An arginine on one helix of the target, a DUF2283 domain-containing protein, sits beside a largely hydrophobic strand. The starting design, a 76-residue minibinder, hydrogen bonds to that arginine and pairs its own fourth strand with the target's strand.

Target sequence: MLMSFVIEYDRRTGAVRVEEFTGERANRAGVLRRLELERARTDKNIEIVSLVSDSLETIRSTHSRYFMAELA

Starting binder: MSLSDLVEAAAERDLSDEALARLRRLRRNPGRTLTAREPDGTVSLRFDPETDVFTATTRRNDGRTVYEFFPVPDLQ

The predicted pose of the binder on its target:
């Protein structure tokens, strides 16, 4: 079973926000949410990605840079 | 520039002219998939014309997969 996430990451501070999407069209909802956030984004230091995986733990492994503050 | 570096640069919105040229070529070839082997898995990149986004797929050796979806506005 796949899960959909949108991650907002502040490159300056290391602050991260993770939004999870569920349901039949969760992948599409995540992509659309990323586009919405990009249209509203004014700070170039905020990185926005849409990710789909079997778990957040897999994403922590592949995109560990978003979670480095937790490991310090 | 490795394929992983290209995907990371796209997420950071810091694409060089060379990186943009690679993405433009791939966008013109939606049936094509670029693939690179890494020690812990593979990375592939393709363009999906139905959604107008690039999809980067990371397949770990243990079978775990992550998909990353990103638009590239400057390619329009």
């Amino acid at each position: 079973m796949l899960m959909s996430f949108v991650i907002e990451y502040d490159r300056r501070t290391g602050a991260v926000r993770v939004e999870e999407f569920t349901g039949e069209r969760a992948n599409r909802a995540g992509v659309l949410r990323r586009l919405e956030l990009e249209r509203a984004r004014t700070d170039k230091n905020i990185e926005i990605v849409s990710l789909v995986s079997d778990s957040l733990e897999t994403i922590r492994s592949t995109h560990s840079r978003y979670f480095m503050a937790e490991l310090a | 520039m490795s394929l992983s570096d290209l995907v990371e640069a796209a997420a950071e919105r810091d694409l060089s002219d060379e990186a943009l040229a690679r993405l433009r070529r791939l966008r013109r070839n939606p049936g094509r998939t670029l693939t690179a082997r890494e020690p812990d898995g593979t990375v592939s990149l393709r363009f999906d014309p139905e959604t107008d986004v690039f999809t980067a797929t990371t397949r770990r050796n243990d079978g775990r997969t992550v998909y990353e979806f990103f638009p590239v506005p400057d390619l329009q």

All structures and binding outcomes here are computed predictions, with no experiment behind them. Each step makes one or two swaps in the working design, the best binder up to that point.

## Step 1: F69D

Should the F69D variant bind the target worse than the starting design?

Result: Yes, it is predicted to bind worse. On the binder's fourth strand, F69 lies against target V31, S50 and V52, while its backbone hydrogen bonds to target R34 and S50. With aspartate, the binder cannot be placed reliably. A short, charged side chain may suit this valine-lined patch poorly. F69 stays.

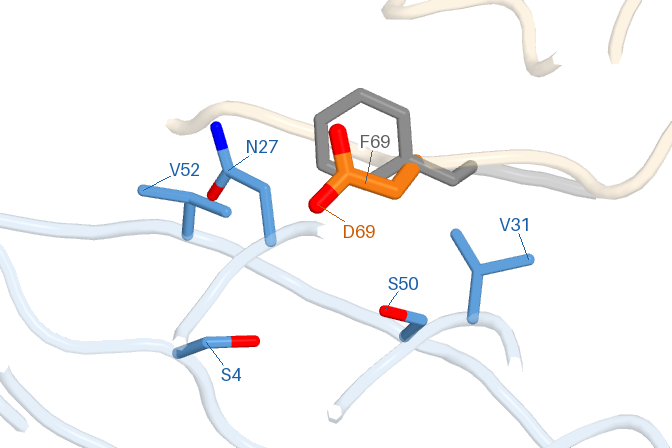
F69D near target N27, V31, S50 and V52, with the old side chain gray, the new one orange and target residues blue. These views use one predicted model apiece and draw its polar contacts as dashes; only those that persist from model to model count as bonds in the text.

## Step 2: E68L and P71G

Do E68L and P71G sacrifice binding strength?

Result: No, predicted strength is about preserved. The binder sits differently, however. Its strand residue 68 gives up target L51 and a hydrogen bond to H63 to rest on target R17, and its loop residue 71 leaves target R34 and L35. A similar outcome can thus hide a different interface. Neither swap is kept.

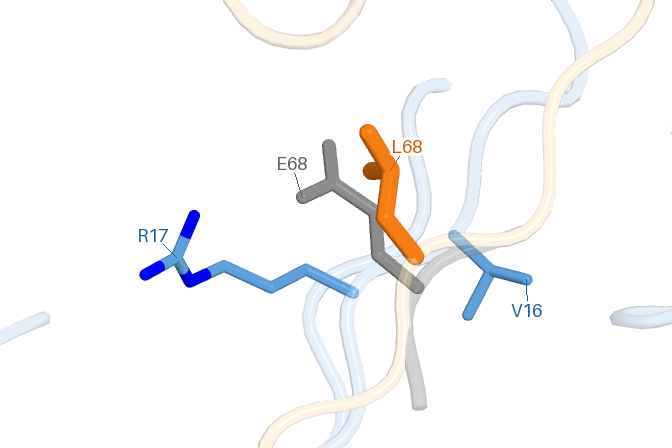
E68L near target V16 and R17, with the old binder laid onto the new pose.

## Step 3: F69H

Where does the F69H variant stand relative to the working design?

Result: Far behind in predicted binding. Phenylalanine covers target V31 and V52, whereas histidine yields no dependable model of the complex. Its more polar ring may fit that surface badly, though there are no new contacts to confirm this. The swap is dropped.

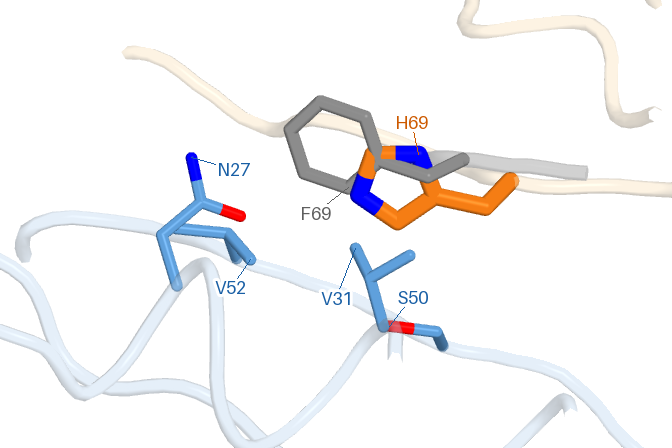
F69H beside target N27, V31, S50 and V52.

## Step 4: V53L and F70Y

True or false: V53L with F70Y changes binding very little.

Result: False; predicted binding deteriorates sharply. Binder V53, on the third strand, only grazes target V31, and binder F70, on the fourth, only grazes target R34. Yet enlarging both leaves the binder's placement uncertain. Such light contacts do not explain the loss, and neither swap can be blamed alone. Both are discarded.

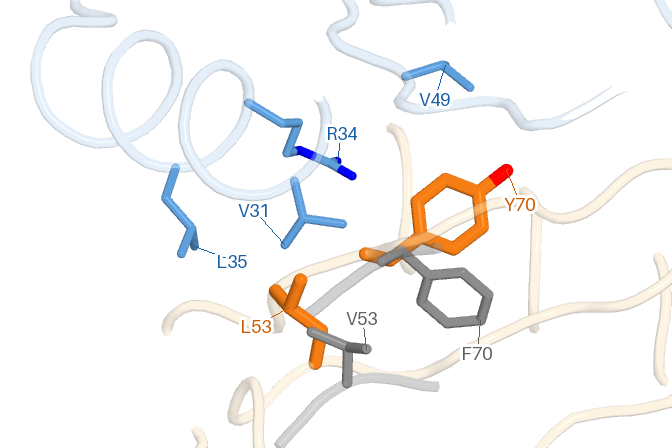
V53L and F70Y with target V31, R34, L35 and V49.

## Step 5: E12R

What does E12R do to the binder's affinity for the target?

Result: It raises predicted affinity greatly. On the binder's first helix, E12 holds a negative charge close to target E47. Arginine lies against both E47 and R11 of the target, although the backbone hydrogen bond to R11 goes. Relieving the repulsion between acids plausibly outweighs bringing two arginines together. Binder R13 also gains contact with target R41. E12R enters the working design.

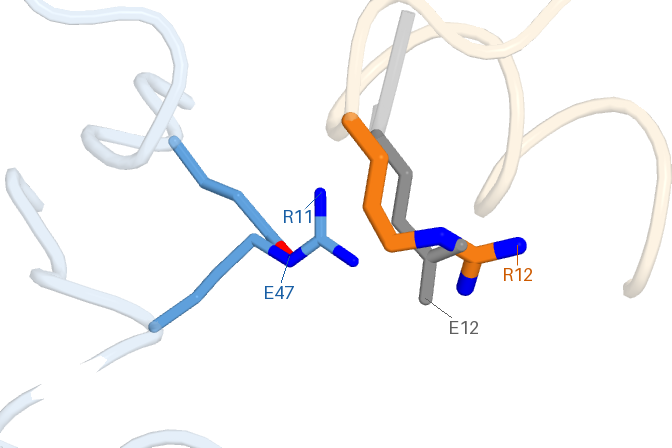
E12R with target R11 and E47.

## Step 6: T65V and F69E

Does the variant with T65V and F69E retain less affinity than the working design?

Result: No, it is predicted to hold more. On the fourth strand, binder residue 65 loses its backbone hydrogen bond to target S53 and now just brushes target V52, S53 and T58. Binder E69 keeps phenylalanine's backbone bonds and its contact with target V31, but loses V52. Elsewhere, binder A11 meets target E47. These contacts offer no clear reason for the gain, and the two swaps are carried forward together.

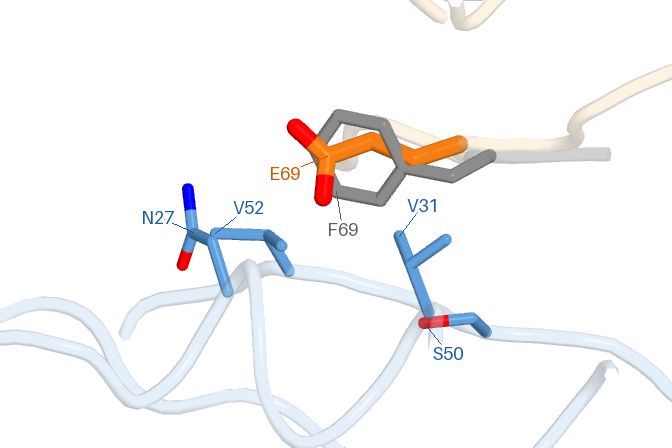
F69E among target N27, V31, S50 and V52.

## Step 7: V66Q and E68V

Should V66Q with E68V bind worse than the working design?

Result: Yes, far worse in the prediction. Binder V66 nestles among target L51, T58, I59, T62 and H63, while binder E68 touches target V49 and L51 and forms a salt bridge with R34. After the swaps the binder shifts, with Q66 hydrogen bonding to target E19 and V68 against target R17. A polar group in valine's niche, the lost salt bridge, or both could be responsible. Neither swap stays.

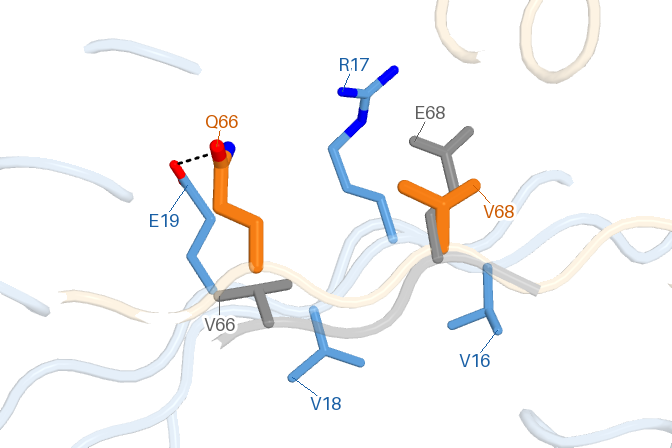
V66Q and E68V near target V16, R17, V18 and E19, with the old binder laid onto the new pose.

## Step 8: E8R

Does E8R sacrifice binding strength?

Result: No, computed strength improves. E8, on the binder's first helix, forms a salt bridge with target R65. Arginine still rests against R65 but replaces attraction with like charges, so this pair does not explain the gain. New hydrogen bonds elsewhere may contribute, from binder R60 to target S61 and from the backbone of binder E69 to target S50. E8R is kept.

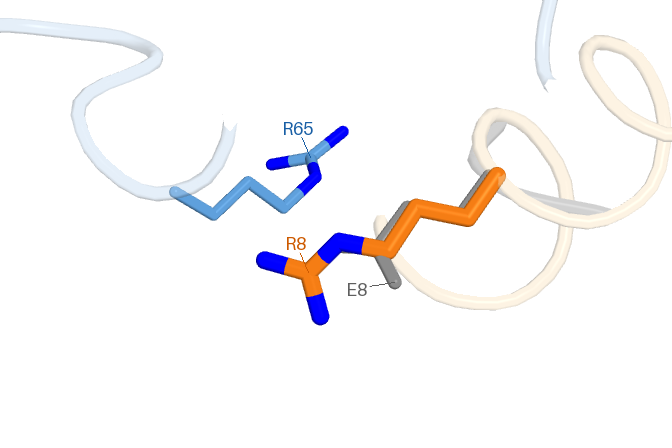
E8R beside target R65.

## Step 9: V65T

Where does V65T stand against the working design?

Result: Far behind in modelled binding. Binder V65 only skims target V52, S53 and T58. The restored threonine instead pairs its backbone with target E20, away from the original site, and binder V53 loses target V31. Valine may help hold the strand in place in this sequence, though threonine sits at the original site in the starting design. V65 stays.

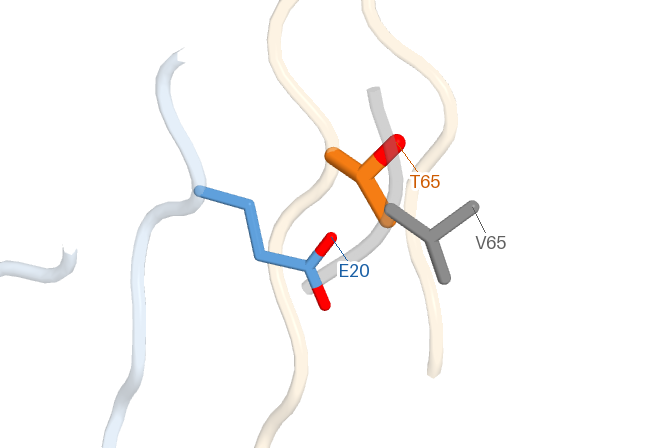
V65T near target E20, with the old binder laid onto the new pose.

## Step 10: R8W and A11N

True or false: R8W with A11N makes little difference to binding.

Result: False; predicted binding falls steeply. Both positions are on the binder's first helix. Tryptophan hardly reaches target R65, where arginine lies snugly. Binder A11 makes backbone hydrogen bonds to target R41 and I48, which asparagine trades for a bond to R34 and contact with V49. Binder A10 and E68 also lose their links to target R34. The helix seems to seat less well, but either swap could be the cause. Both are dropped.

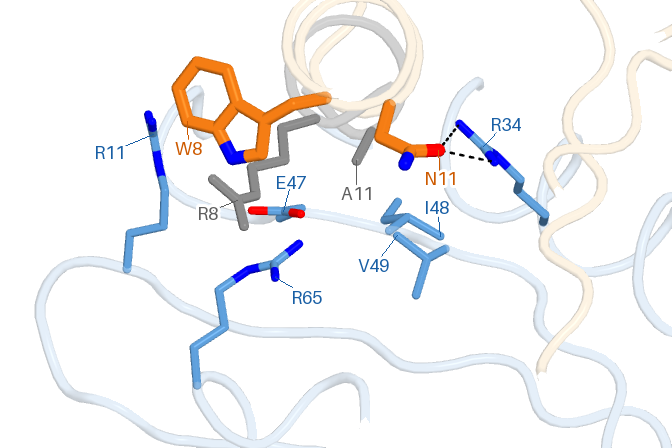
A11N and R8W with target R34, E47, I48, V49 and R65.

## Step 11: V53L

What does V53L alone do to affinity?

Result: It lowers predicted affinity. Leucine on the binder's third strand still touches target V31, but binder E69 and P71 both lose their contact with it. The larger side chain may crowd its neighbours off this shared spot. V53 is retained.

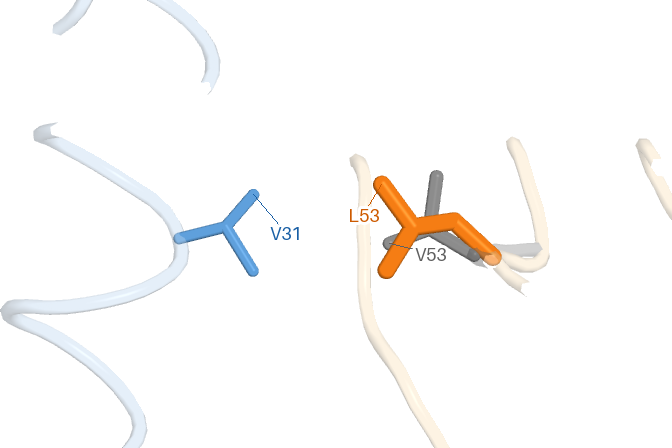
V53L next to target V31.

## Step 12: R60H

Does the R60H variant retain less affinity than the working design?

Result: No, it is expected to retain about the same. On the binder's third strand, histidine keeps arginine's contact with target T62 but loses the hydrogen bonds to target S61. Those bonds appear dispensable here, perhaps because water can replace them. With no gain, R60 stays.

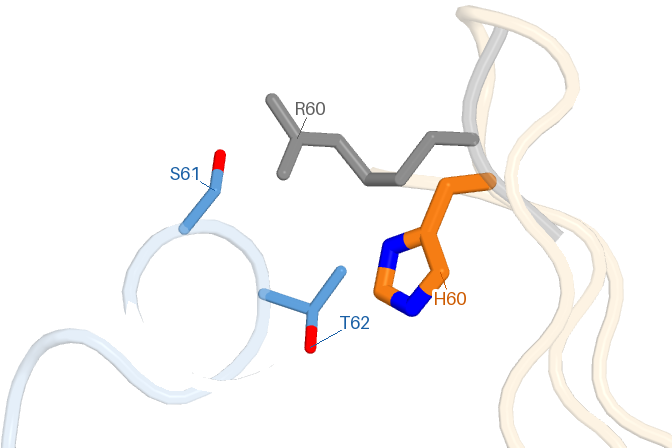
R60H beside target S61 and T62.

## Step 13: R8P

Should R8P bind worse than the working design?

Result: Yes, its predicted binding is weaker. Proline scarcely reaches target R65, and binder E69 loses one backbone hydrogen bond to target S50. Proline also lacks the amide hydrogen that a helix uses, so it may distort the binder's first helix. R8 stays.

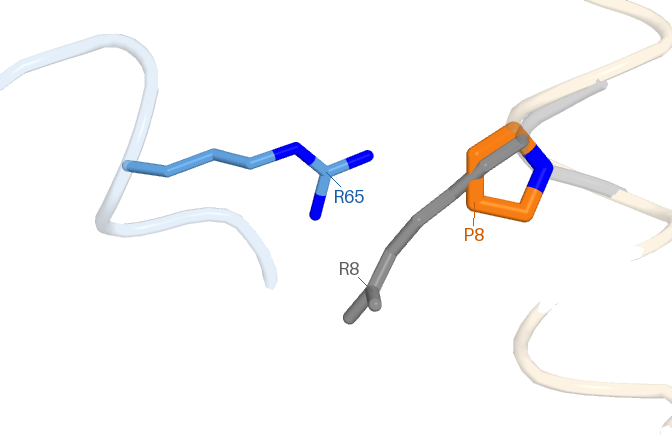
R8P near target R65.

## Step 14: E69L

Does E69L cost binding strength?

Result: No, predicted strength improves. Binder E69 rests on target V31, whereas leucine spreads across target N27, V31 and V52, keeping the backbone bond to R34 and the strand pairing with S50. Binder R64 gains a hydrogen bond to target T58, and the backbone of binder V65 gains one to target S53. Leucine probably covers the valines better than a charged group can. E69L joins the working design.

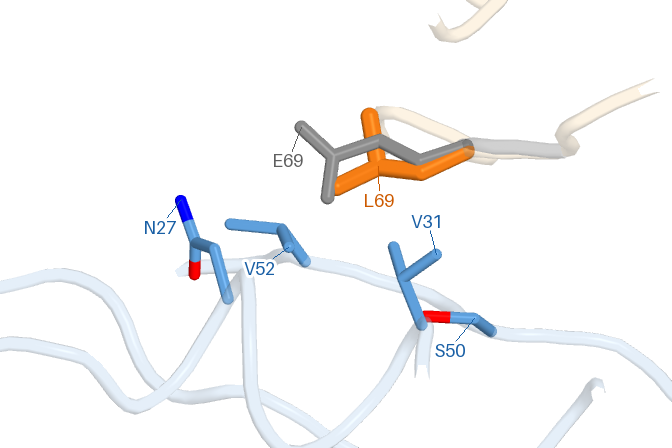
E69L among target N27, V31, S50 and V52.

## Step 15: R12Y

Where does R12Y stand relative to the working design?

Result: Behind it in predicted binding. Binder R12 by now forms a salt bridge with target E47. Tyrosine offers a neutral hydrogen bond instead, adding contact with target I46 and a backbone bond to target R41. With glutamate also inferior here, positive charge facing E47 seems to matter more than extra contact. R12 is retained.

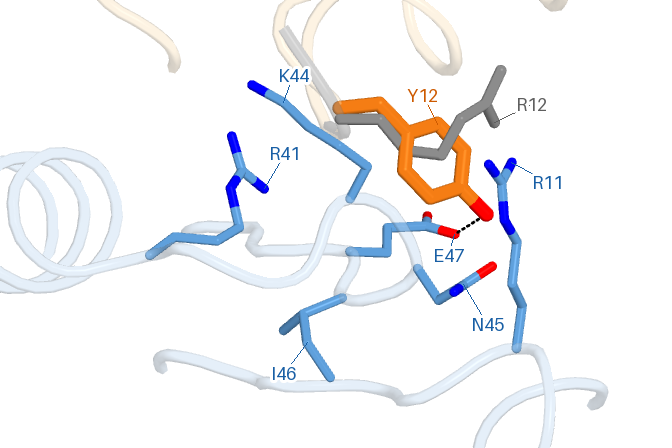
R12Y with target R11, R41, I46 and E47.

## Step 16: P73M

True or false: P73M changes binding very little.

Result: False; modelled binding deteriorates greatly. Either residue in this binder loop touches target L35, and the losses lie elsewhere. Binder A10 and A11 lose backbone bonds to target R34 and I48, and binder V53 leaves target V31. Proline's rigidity may help set the binder's overall position. P73 stays.

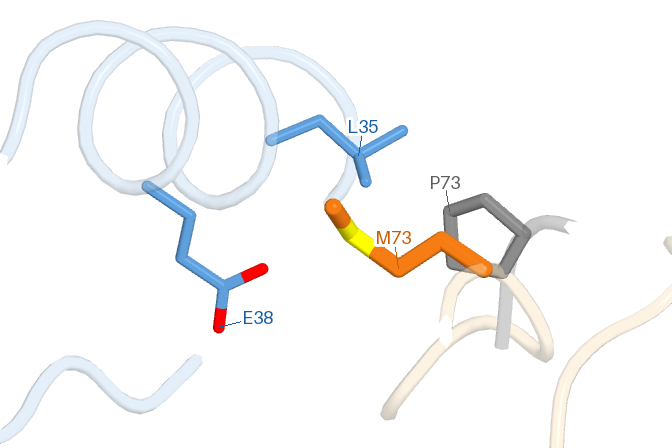
P73M near target L35 and E38.

## Step 17: P71A

What does P71A do to affinity?

Result: Nothing meaningful; predicted affinity holds steady. In the same binder loop, alanine keeps contact with target L35 but loses V31, while binder F70 settles against target R34, possibly compensating. The swap is not adopted.

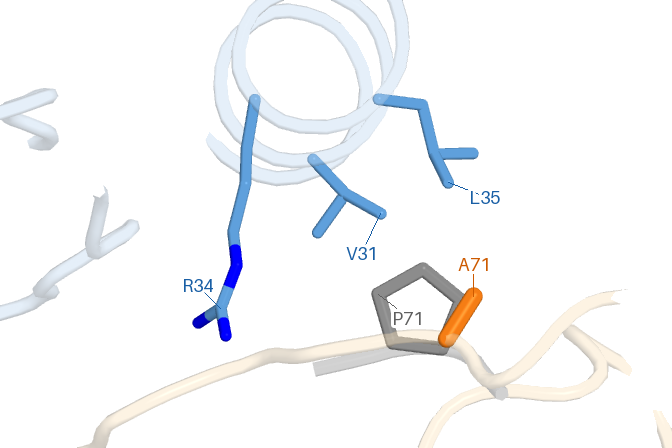
P71A with target V31, R34 and L35.

## Step 18: L45V

Does the L45V variant retain less affinity than the working design?

Result: No, its computed affinity is about the same. Neither side chain at this position on the binder's second strand makes lasting contact with the target, which probably explains the indifference. L45 stays.

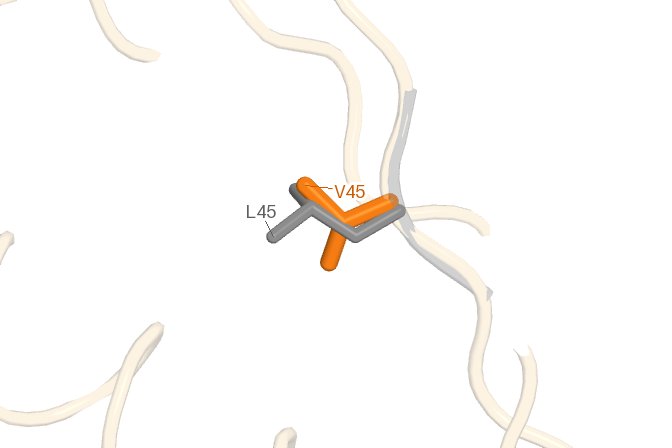
L45V, with no target residue close enough to be drawn.

## Which design comes out best?

The working design from step 14 is predicted to bind far better than the start, with a confidently modelled interface. It carries E8R, E12R, T65V and F69L, the last reached by way of glutamate.

Final binder: MSLSDLVRAAARRDLSDEALARLRRLRRNPGRTLTAREPDGTVSLRFDPETDVFTATTRRNDGRVVYELFPVPDLQ

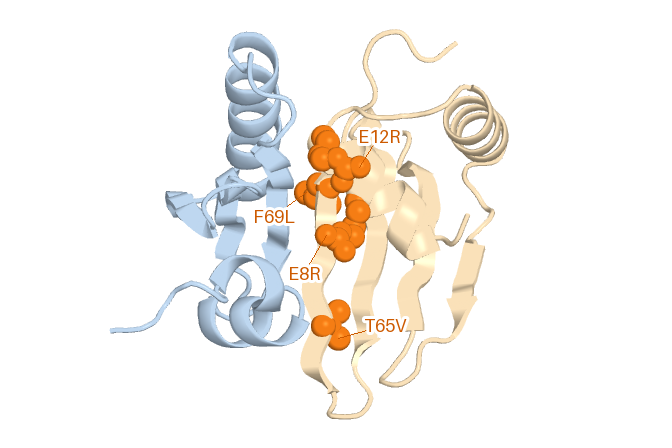
The whole final complex, with the target pale blue, the binder pale orange and side chains that differ from the start as orange spheres.

## What does this target want from a binder?

The predictions favor a paired strand at the centre, with the backbones of binder Y67 and L69 bonded to target V52 and S50. Along that strand they favor valine at 65, and keeping V66 in its niche by target L51 and I59 together with E68. At binder position 69, leucine beats glutamate, while aspartate and histidine fall behind phenylalanine. Glutamate is tolerated alongside V65, so shape and context probably count as well as hydrophobicity.

On the binder's first helix, they favor arginine at 12 facing target E47, arginine at 8 despite nearby target R65, and keeping A11 bonded to the backbone of target I48. Against target V31 and L35, they favor a compact valine at binder position 53 and proline at 73. Binder positions 45, 60 and 71 tolerate the single swaps tried.

The changes to avoid in the binder, by these predictions, are an acid or tyrosine at 12, proline at 8, leucine at 53 and methionine at 73, along with the pairs V66Q with E68V, R8W with A11N, and V53L with F70Y.